The target is ZYRO0C16302p from Zygosaccharomyces, or possibly one domain of it.

Target sequence: MRYEWSLFELHRLIFLEERLTELKELLGSNLNLDKLAINEHTTRIDLLQEHDDSINRFTIFCNAEMRVPMVLCFAGEDQWIQLLCSWLKSQGVIVLPIELDSQAMLSVADEIIGLKSYDTKLIFDVTTTDRNLRKLELEVDKESFQRLTRELTSHTALQDIIVPYIYQRSGMIIEKLPLTMISFTGAASITHDKIVVSSWSNDTLKKLLEVVQ

Starting antibody Fv, numbered sequentially along each chain: VH: EVQLQESGPSLVKPSQTLSLTCSVTGDSISGLEWSWIRKFPGNKLEYMGYIDWADSARYHPSLKSRISITRDTSKNQHYLQLSSVTTEDTATYYCANYFLRYWGEGTLVTVSA VL: DIVLTQSPATLSVTPGDSVSLSCRASQSVSNHLHWYQQKSHESPRLLIKYANQLKSGIPSRFSGSGSGTDFTLSINSVETEDFGMYFCQQSDSYPFTFGGGTKLEIK

Here is the predicted structure of the unmutated complex.
Amino acid sequence: MRYEWSLFELHRLIFLEERLTELKELLGSNLNLDKLAINEHTTRIDLLQEHDDSINRFTIFCNAEMRVPMVLCFAGEDQWIQLLCSWLKSQGVIVLPIELDSQAMLSVADEIIGLKSYDTKLIFDVTTTDRNLRKLELEVDKESFQRLTRELTSHTALQDIIVPYIYQRSGMIIEKLPLTMISFTGAASITHDKIVVSSWSNDTLKKLLEVVQ
Amino acid sequence: EVQLQESGPSLVKPSQTLSLTCSVTGDSISGLEWSWIRKFPGNKLEYMGYIDWADSARYHPSLKSRISITRDTSKNQHYLQLSSVTTEDTATYYCANYFLRYWGEGTLVTVSA
Amino acid sequence: DIVLTQSPATLSVTPGDSVSLSCRASQSVSNHLHWYQQKSHESPRLLIKYANQLKSGIPSRFSGSGSGTDFTLSINSVETEDFGMYFCQQSDSYPFTFGGGTKLEIK
Repeated sequence: MRYEWSLFELHRLIFLEERLTELKELLGSNLNLDKLAINEHTTRIDLLQEHDDSINRFTIFCNAEMRVPMVLCFAGEDQWIQLLCSWLKSQGVIVLPIELDSQAMLSVADEIIGLKSYDTKLIFDVTTTDRNLRKLELEVDKESFQRLTRELTSHTALQDIIVPYIYQRSGMIIEKLPLTMISFTGAASITHDKIVVSSWSNDTLKKLLEVVQ
Repeated sequence: EVQLQESGPSLVKPSQTLSLTCSVTGDSISGLEWSWIRKFPGNKLEYMGYIDWADSARYHPSLKSRISITRDTSKNQHYLQLSSVTTEDTATYYCANYFLRYWGEGTLVTVSA
Repeated sequence: DIVLTQSPATLSVTPGDSVSLSCRASQSVSNHLHWYQQKSHESPRLLIKYANQLKSGIPSRFSGSGSGTDFTLSINSVETEDFGMYFCQQSDSYPFTFGGGTKLEIK
């Protein structure tokens, strides 16, 4: 829960800092709001809710000039995000759960890991295989990952590292297969609708805002 | 149980940089927010700033030009750097979580020529 | 910055007395006012969060009240272990600030 993030598109601007009294009535009085300017056009708003000894986190990344002006990232107990989403809808905000396609998953994963190497697992949905194979799991060990990246002098997309490696080892062309999960041991996992990560950056949040446009 | 422990030099000369480490045990610092607080002679407490889960830091406005808070999640540590210190920076320094529910033991830092 | 003014600065009492410590904020902090105790050579210890919520493990002789700008920490029947410094702290707006403290001492 603390490391598992659910993601939502908010298709209308709402100034949550002007509504804190209502939000405290909705989510409880133990609610803090912090606002951080990321750059001239982009703001991050953190709502931190203390419930007993647990913290529920709502991180909202805002850019009024974008088609989807707000992205909400939530980590915590599900009842709290359901309350906030219902309230947003009652205020006329269109709230859509983010569903990352395969390319968006790879783009976000690439931003999370940067130039680091990990034991990596990929899971694909293989709908054209026989009845005995529903999914394809592929693993790239950290040492192999490191070898593939050591000759790079600039950032290379994660797909451009992994697709050739899998083809070289197995003869499989995975480029067209629907990716359902990518996992980096000890660091992160990404699915269509969830990001599990112990540490991430404002740059990853910017990437999330980009991919939903 | 979450435990915090400050470490670093107890004596720093004026104009130097004060550097302190907070070591956290009992939980991971990843996904959480961590603060630094100091207590001056005379029992005056000052909230210095915090670092969040996204490696963004927020500082007390009076310290903004000379403070840096960073972290290393692989060591489960977060750090305070305060540059260009004067005798006015003599204080007991504490690390704590964001909501100040868990505090370290504190470390006295004296700034003296 | 929100200024928190604690009064009195020093309170001299005999064990068994009941006391009240005051914290006044320069602007409303709603219920985001917290009380800490600090004994000699120890770190601060949270007593009360959000004006009136007693932290688990803190004796029931401690209680808090108030909202907005005026807050009170009450101690019913002071015990010898209660002597030390008491601080209020606000978390309504950044930067977070502390009061100047009240020293509770034996008469």

All structures and binding changes described here are computational predictions, not observations.

If heavy E33D and W53Y are made, binding to the target is likely to be much better. In CDR-H1, the shorter Asp33 keeps the salt bridge to target Arg57. In CDR-H2, Tyr53 still packs against target Trp5 and Trp200, exchanges contact with Leu205 for Arg57, and hydrogen bonds to Thr59 instead of packing on it. A smaller ring bearing a hydroxyl may suit this partly polar site, although this mutant does not separate the two mutations. It becomes the template.

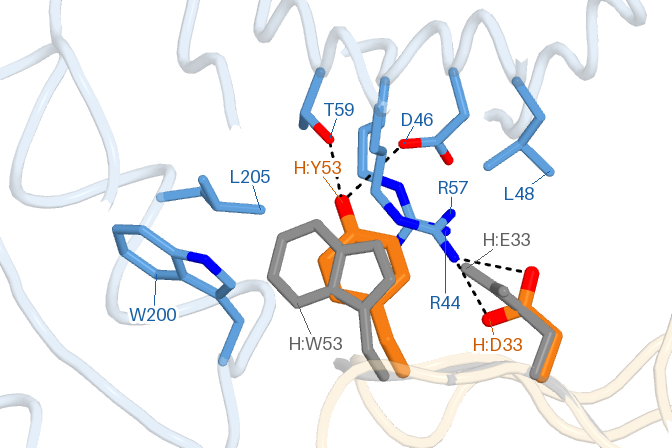
Heavy W53Y and E33D near target Arg57, Thr59 and Trp200, with old side chains in gray, new ones in orange and target residues in blue. These views use one predicted model apiece and draw its polar contacts as dashes; the text counts only contacts that most of the models share.

For heavy L32E, predicted binding is lower. This CDR-H1 residue only grazes the target, at Arg57 as leucine and at Ile55 as glutamate, while heavy Phe99 loses its packing against target Glu50. The added charge finds no partner and may unsettle the neighbouring loops.

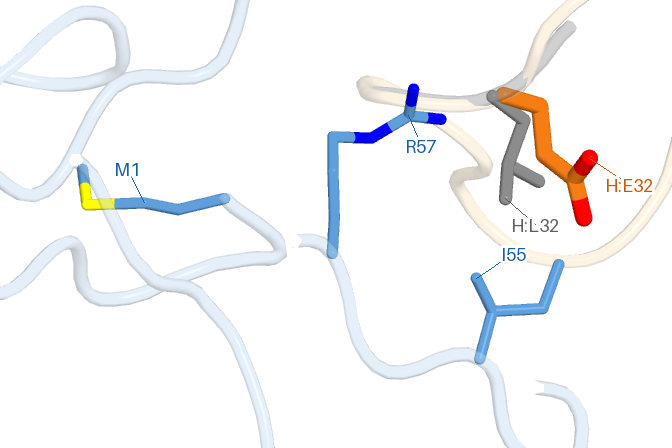
Heavy L32E with target Met1, Ile55 and Arg57.

Our model suggests that heavy D27S with D52T greatly hinders recognition of the target. The mutant cannot be placed reliably. In the template, heavy Asp27 has no lasting contact, whereas Asp52 in CDR-H2 forms a salt bridge with target Arg44, despite lying near Asp46. Losing that bridge is the likelier cause.

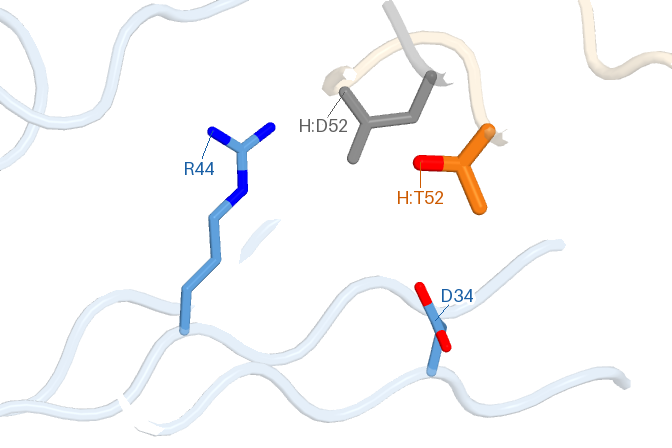
Heavy D52T with target Asp34 and Arg44.

Introducing heavy F99L brings a steep decline in predicted binding. Phe99 in CDR-H3 rests on target Leu48, Glu50 and Ile55, and with leucine no convincing complex emerges. Hydrophobicity alone seems insufficient, perhaps because a broad, flat ring covers these strand residues better.

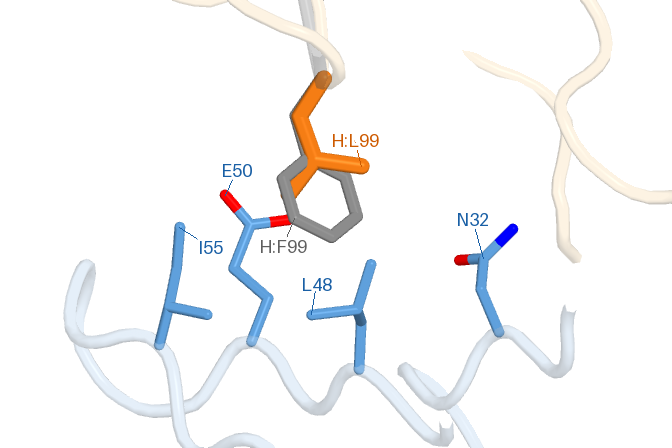
Heavy F99L, laid onto the template's pose, with target Asn32, Leu48, Glu50 and Ile55.

With heavy S30K and Y50S, binding is likely to be much poorer. Ser30 in CDR-H1 packs against target Ser198, whereas the long, charged lysine merely brushes target Tyr3. In CDR-H2, Ser50 gives up the tyrosine's hydrogen bond to target Asp34, and heavy Arg71 also loses one to target Ser199. Either mutation could be responsible.

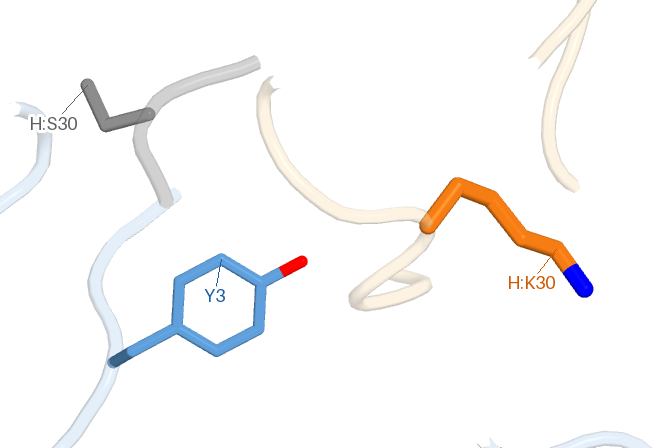
Heavy S30K with target Tyr3, the template laid onto the mutant's pose.

For heavy Y53H with light Y50K, computed binding is far lower, and the binding mode is uncertain. Heavy Tyr53 had engaged target Trp5, Arg57, Thr59 and Trp200. Light Tyr50 in CDR-L2 had packed on target Asn30 and Glu50 and hydrogen bonded to the latter. Any attraction between the new lysine and that glutamate apparently fails to offset replacing both tyrosines.

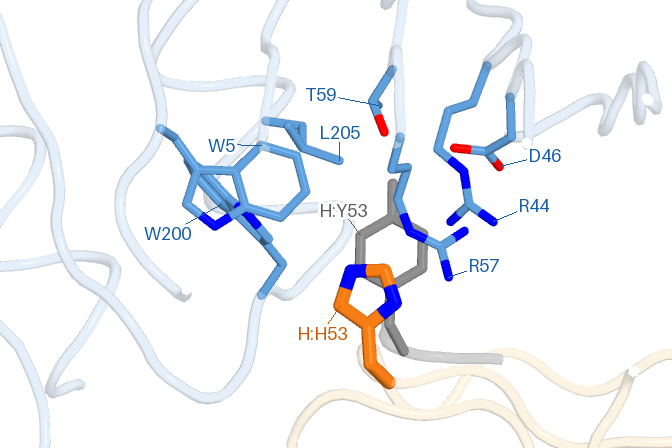
Heavy Y53H, laid onto the template's pose, near target Trp5, Arg57, Thr59 and Trp200.

The model suggests that light D92V leaves recognition essentially unaffected. Asp92 in CDR-L3 is barely in contact with target Lys24, and valine makes no steady contact. Target Asn32 loses a hydrogen bond to the light Ser91 backbone but gains one, along with packing, from light His32. The acid appears dispensable, and the template is retained.

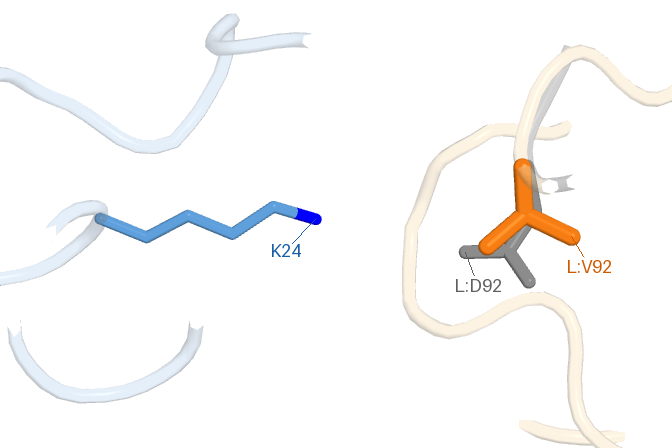
Light D92V with target Lys24.

Combining heavy Y53D with light H32Y gives a sharp fall in predicted binding, with no dependable pose. Aspartate removes the heavy-chain ring that lay against target Trp5 and Trp200, and puts a charge in its place. The larger tyrosine in CDR-L1 may disturb the histidine's packing on target Lys24 and its hydrogen bond to the Leu31 backbone. Their contributions cannot be separated.

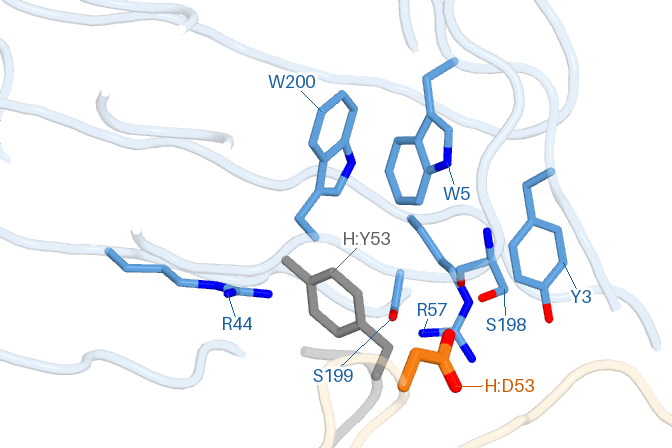
Heavy Y53D near target Trp5, Arg57 and Trp200.

If heavy D33W and light K49Y are made, binding is likely to be far weaker. Heavy Asp33 had paired with target Arg57, and the framework residue light Lys49 with target Glu50 and Asp53. Neutral, bulky rings cannot form these salt bridges, which may explain why the model finds no clear arrangement.

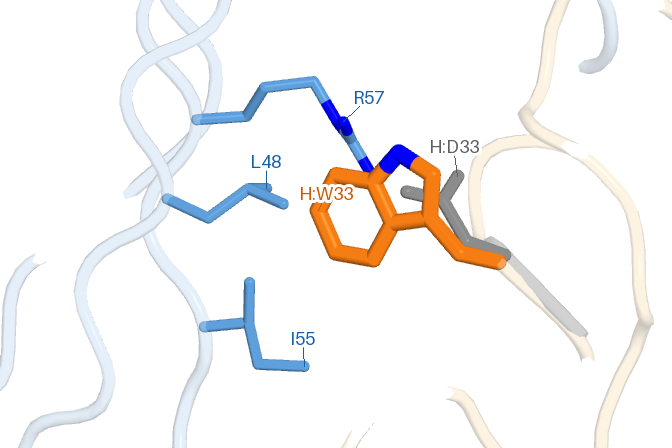
Heavy D33W, laid onto the template's pose, with target Leu48, Ile55 and Arg57.

For heavy Y50N with light N31E, predicted binding is steady, and the template stands. Heavy position 50 loses its hydrogen bond to target Asp34, and light position 31 in CDR-L1 loses its bond to target Ser29, whose backbone light His32 now engages. Since the heavy Tyr50 bond seems expendable, suspicion for the earlier S30K and Y50S result shifts towards the lysine.

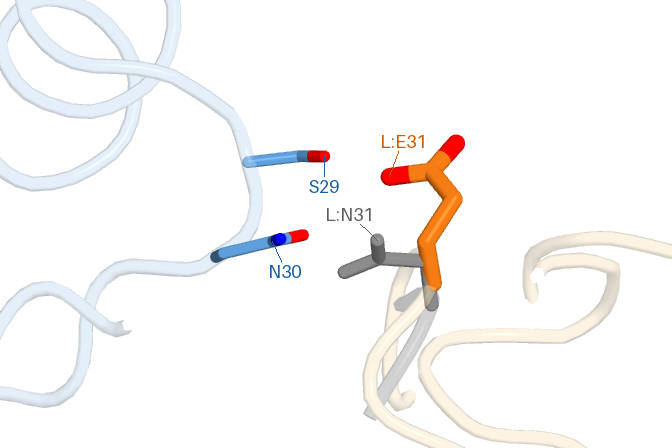
Light N31E with target Ser29 and Asn30.

Our model suggests that heavy Y53H alone severely hinders recognition. No reliable complex forms, so the earlier loss need not have involved light Y50K. In this template, histidine may be too short to pack against target Trp5, Arg57 and Trp200 while also reaching Thr59.

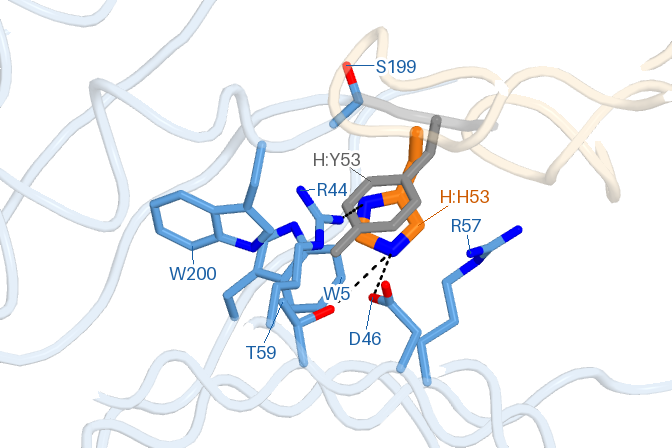
Heavy Y53H, with target Trp5, Arg57, Thr59 and Trp200 among the residues drawn.

Introducing heavy D27W and Y98I produces a large decline in modelled binding, and the mutant cannot be positioned with confidence. Heavy Asp27 has no stable contact to lose, though tryptophan adds considerable bulk. Tyr98 in CDR-H3 packs on target Leu48, which a shorter, branched isoleucine may struggle to reach. Neither explanation is isolated.

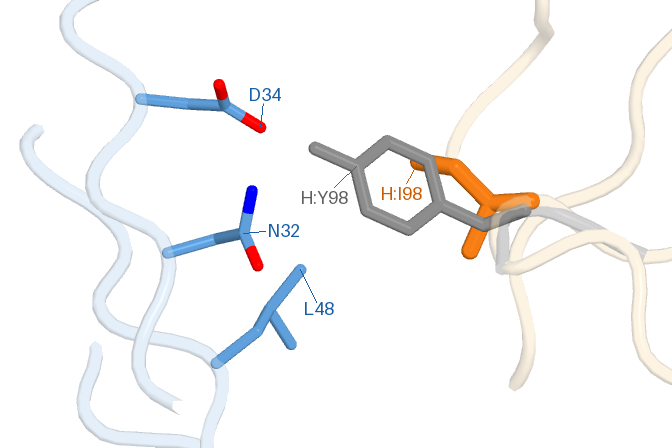
Heavy Y98I, laid onto the template's pose, with target Asn32, Asp34 and Leu48.

With heavy Y98R and light Y94H, binding is likely to be better. Heavy Arg98 keeps the packing on target Leu48 and adds a salt bridge to Asp34, which may outweigh its proximity to the like-charged Arg57. Light position 94 in CDR-L3 has no steady contact before or after. Heavy Phe99 moves from target Glu50 and Ile55 to Asn32, light Ser91 loses its backbone bond to that asparagine, and light Asn31 gains hydrogen bonds to target Lys24 and the Ser29 backbone. The arginine is the more plausible contributor, but both mutations enter the template together.

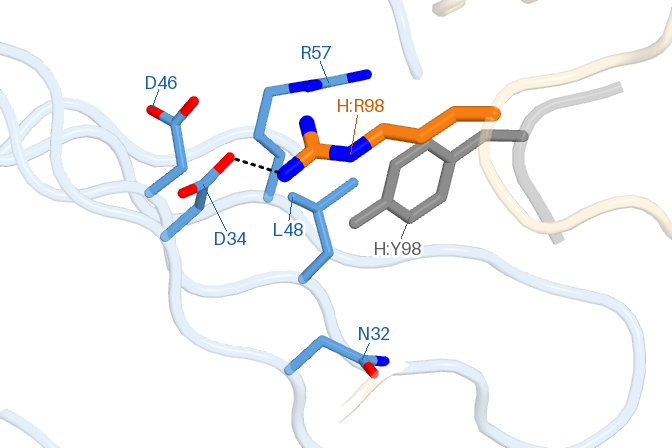
Heavy Y98R near target Asp34, Leu48 and Arg57.

For the reversion heavy D33E, computed binding is about level, and Asp33 is kept. Either acid pairs with target Arg57. Heavy Phe99 regains target Ile55, while heavy Arg58 loses its salt bridge to target Asp34. Charge seems to matter more than length here, which suggests that the first mutant's gain came mainly from W53Y.

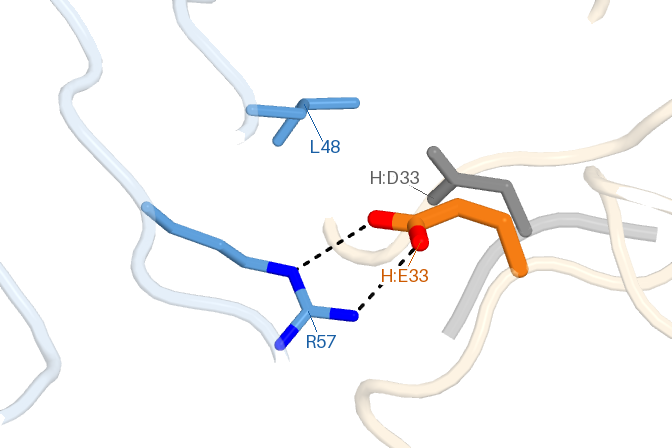
Heavy D33E with target Leu48 and Arg57.

The model suggests that heavy D52N with F99S strongly impairs recognition, leaving the pose unresolved. Asparagine keeps the aspartate's shape but lacks the charge that paired with target Arg44, and serine removes the ring lying on target Asn32 and Leu48. Both agree with earlier losses at these positions, although position 52 is never changed alone.

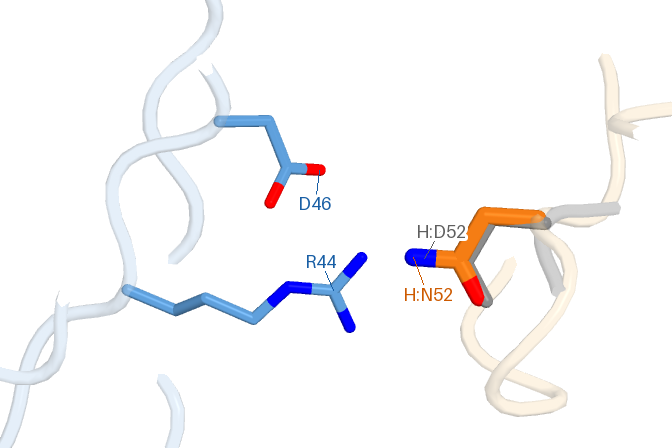
Heavy D52N, laid onto the template's pose, with target Arg44 and Asp46.

Introducing heavy A54H yields an improvement in predicted binding. Alanine in CDR-H2 touches only target Trp200. Histidine also packs on target Arg44, Thr59 and Leu205, and hydrogen bonds to Thr59 and the Trp200 backbone, so a polar ring seems to fill space that a methyl group leaves open. Heavy Tyr53 gives up Thr59 but gains packing on target Tyr3 and hydrogen bonds to Trp5 and the Val197 backbone. Heavy Arg98 is also no longer close to target Arg57. This mutant becomes the template.

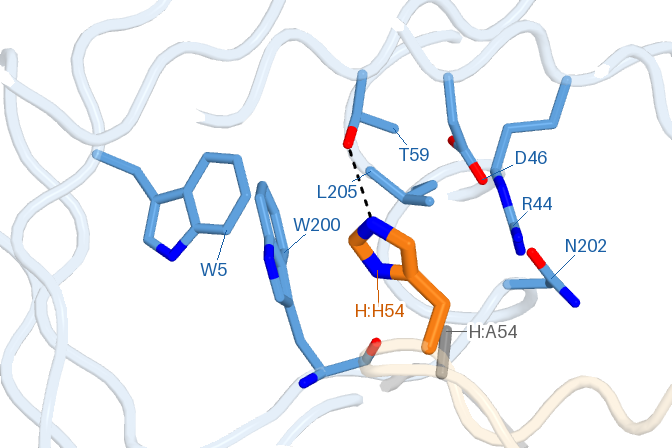
Heavy A54H near target Arg44, Thr59, Trp200 and Leu205.

If heavy Y53N and light S91T are made, binding is likely to be comparable. Heavy Asn53 loses the tyrosine's contacts with target Tyr3, Trp5, Arg57 and Val197, but still packs on Ser199 and hydrogen bonds to the Ser198 backbone, adding a main-chain bond with Trp200. Light position 91 in CDR-L3 only skims target Asn32 in either form, and heavy Arg58 loses its salt bridge to target Asp34. The tolerance contrasts with the histidine and aspartate mutants, perhaps because heavy His54 now secures the loop. The template is unchanged.

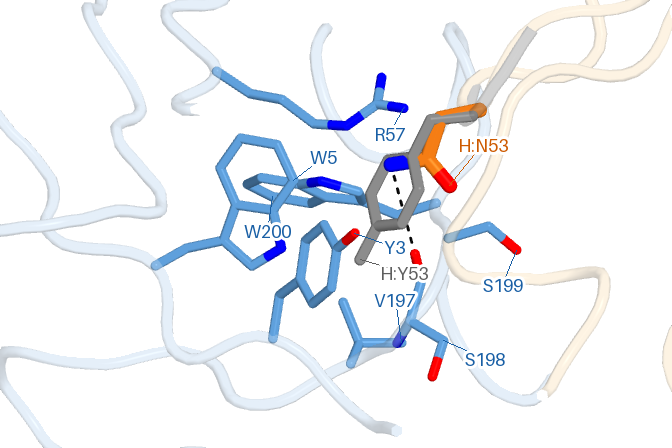
Heavy Y53N near target Trp5, Ser198, Ser199 and Trp200.

The best design therefore carries heavy E33D, W53Y, A54H and Y98R with light Y94H. It is predicted to bind far better than the starting antibody, with a confidently modelled interface in which light His94 now hydrogen bonds to target Asp34.

Final sequence: VH: EVQLQESGPSLVKPSQTLSLTCSVTGDSISGLDWSWIRKFPGNKLEYMGYIDYHDSARYHPSLKSRISITRDTSKNQHYLQLSSVTTEDTATYYCANRFLRYWGEGTLVTVSA VL: DIVLTQSPATLSVTPGDSVSLSCRASQSVSNHLHWYQQKSHESPRLLIKYANQLKSGIPSRFSGSGSGTDFTLSINSVETEDFGMYFCQQSDSHPFTFGGGTKLEIK

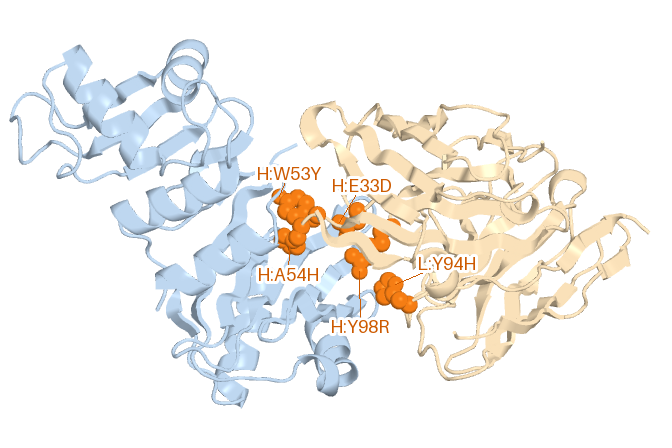
The final complex, with the target in pale blue, the binder in pale orange and side chains that differ from the start as orange spheres.

For this target, the predictions favor polar rings in CDR-H2, with tyrosine at heavy 53 and histidine at heavy 54 against the surface around target Trp5, Thr59 and Trp200. They also favor complementary charges: either acid at heavy 33 for target Arg57, aspartate at heavy 52 for Arg44, and arginine at heavy 98 for Asp34, alongside heavy Arg101 facing Glu50. Heavy 99 is best left as phenylalanine over target Leu48. Light His32, Lys49 and Tyr50 are worth preserving, though they are only ever changed alongside other residues.

Heavy 50 and light 31, 91 and 92 appear more permissive, accepting certain substitutions without gain. The predictions argue against glutamate at heavy 32, smaller side chains at heavy 99 and histidine at heavy 53, at least beside Ala54. More tentatively, they discourage lysine at heavy 30 and removing the charge at heavy 33 or 52.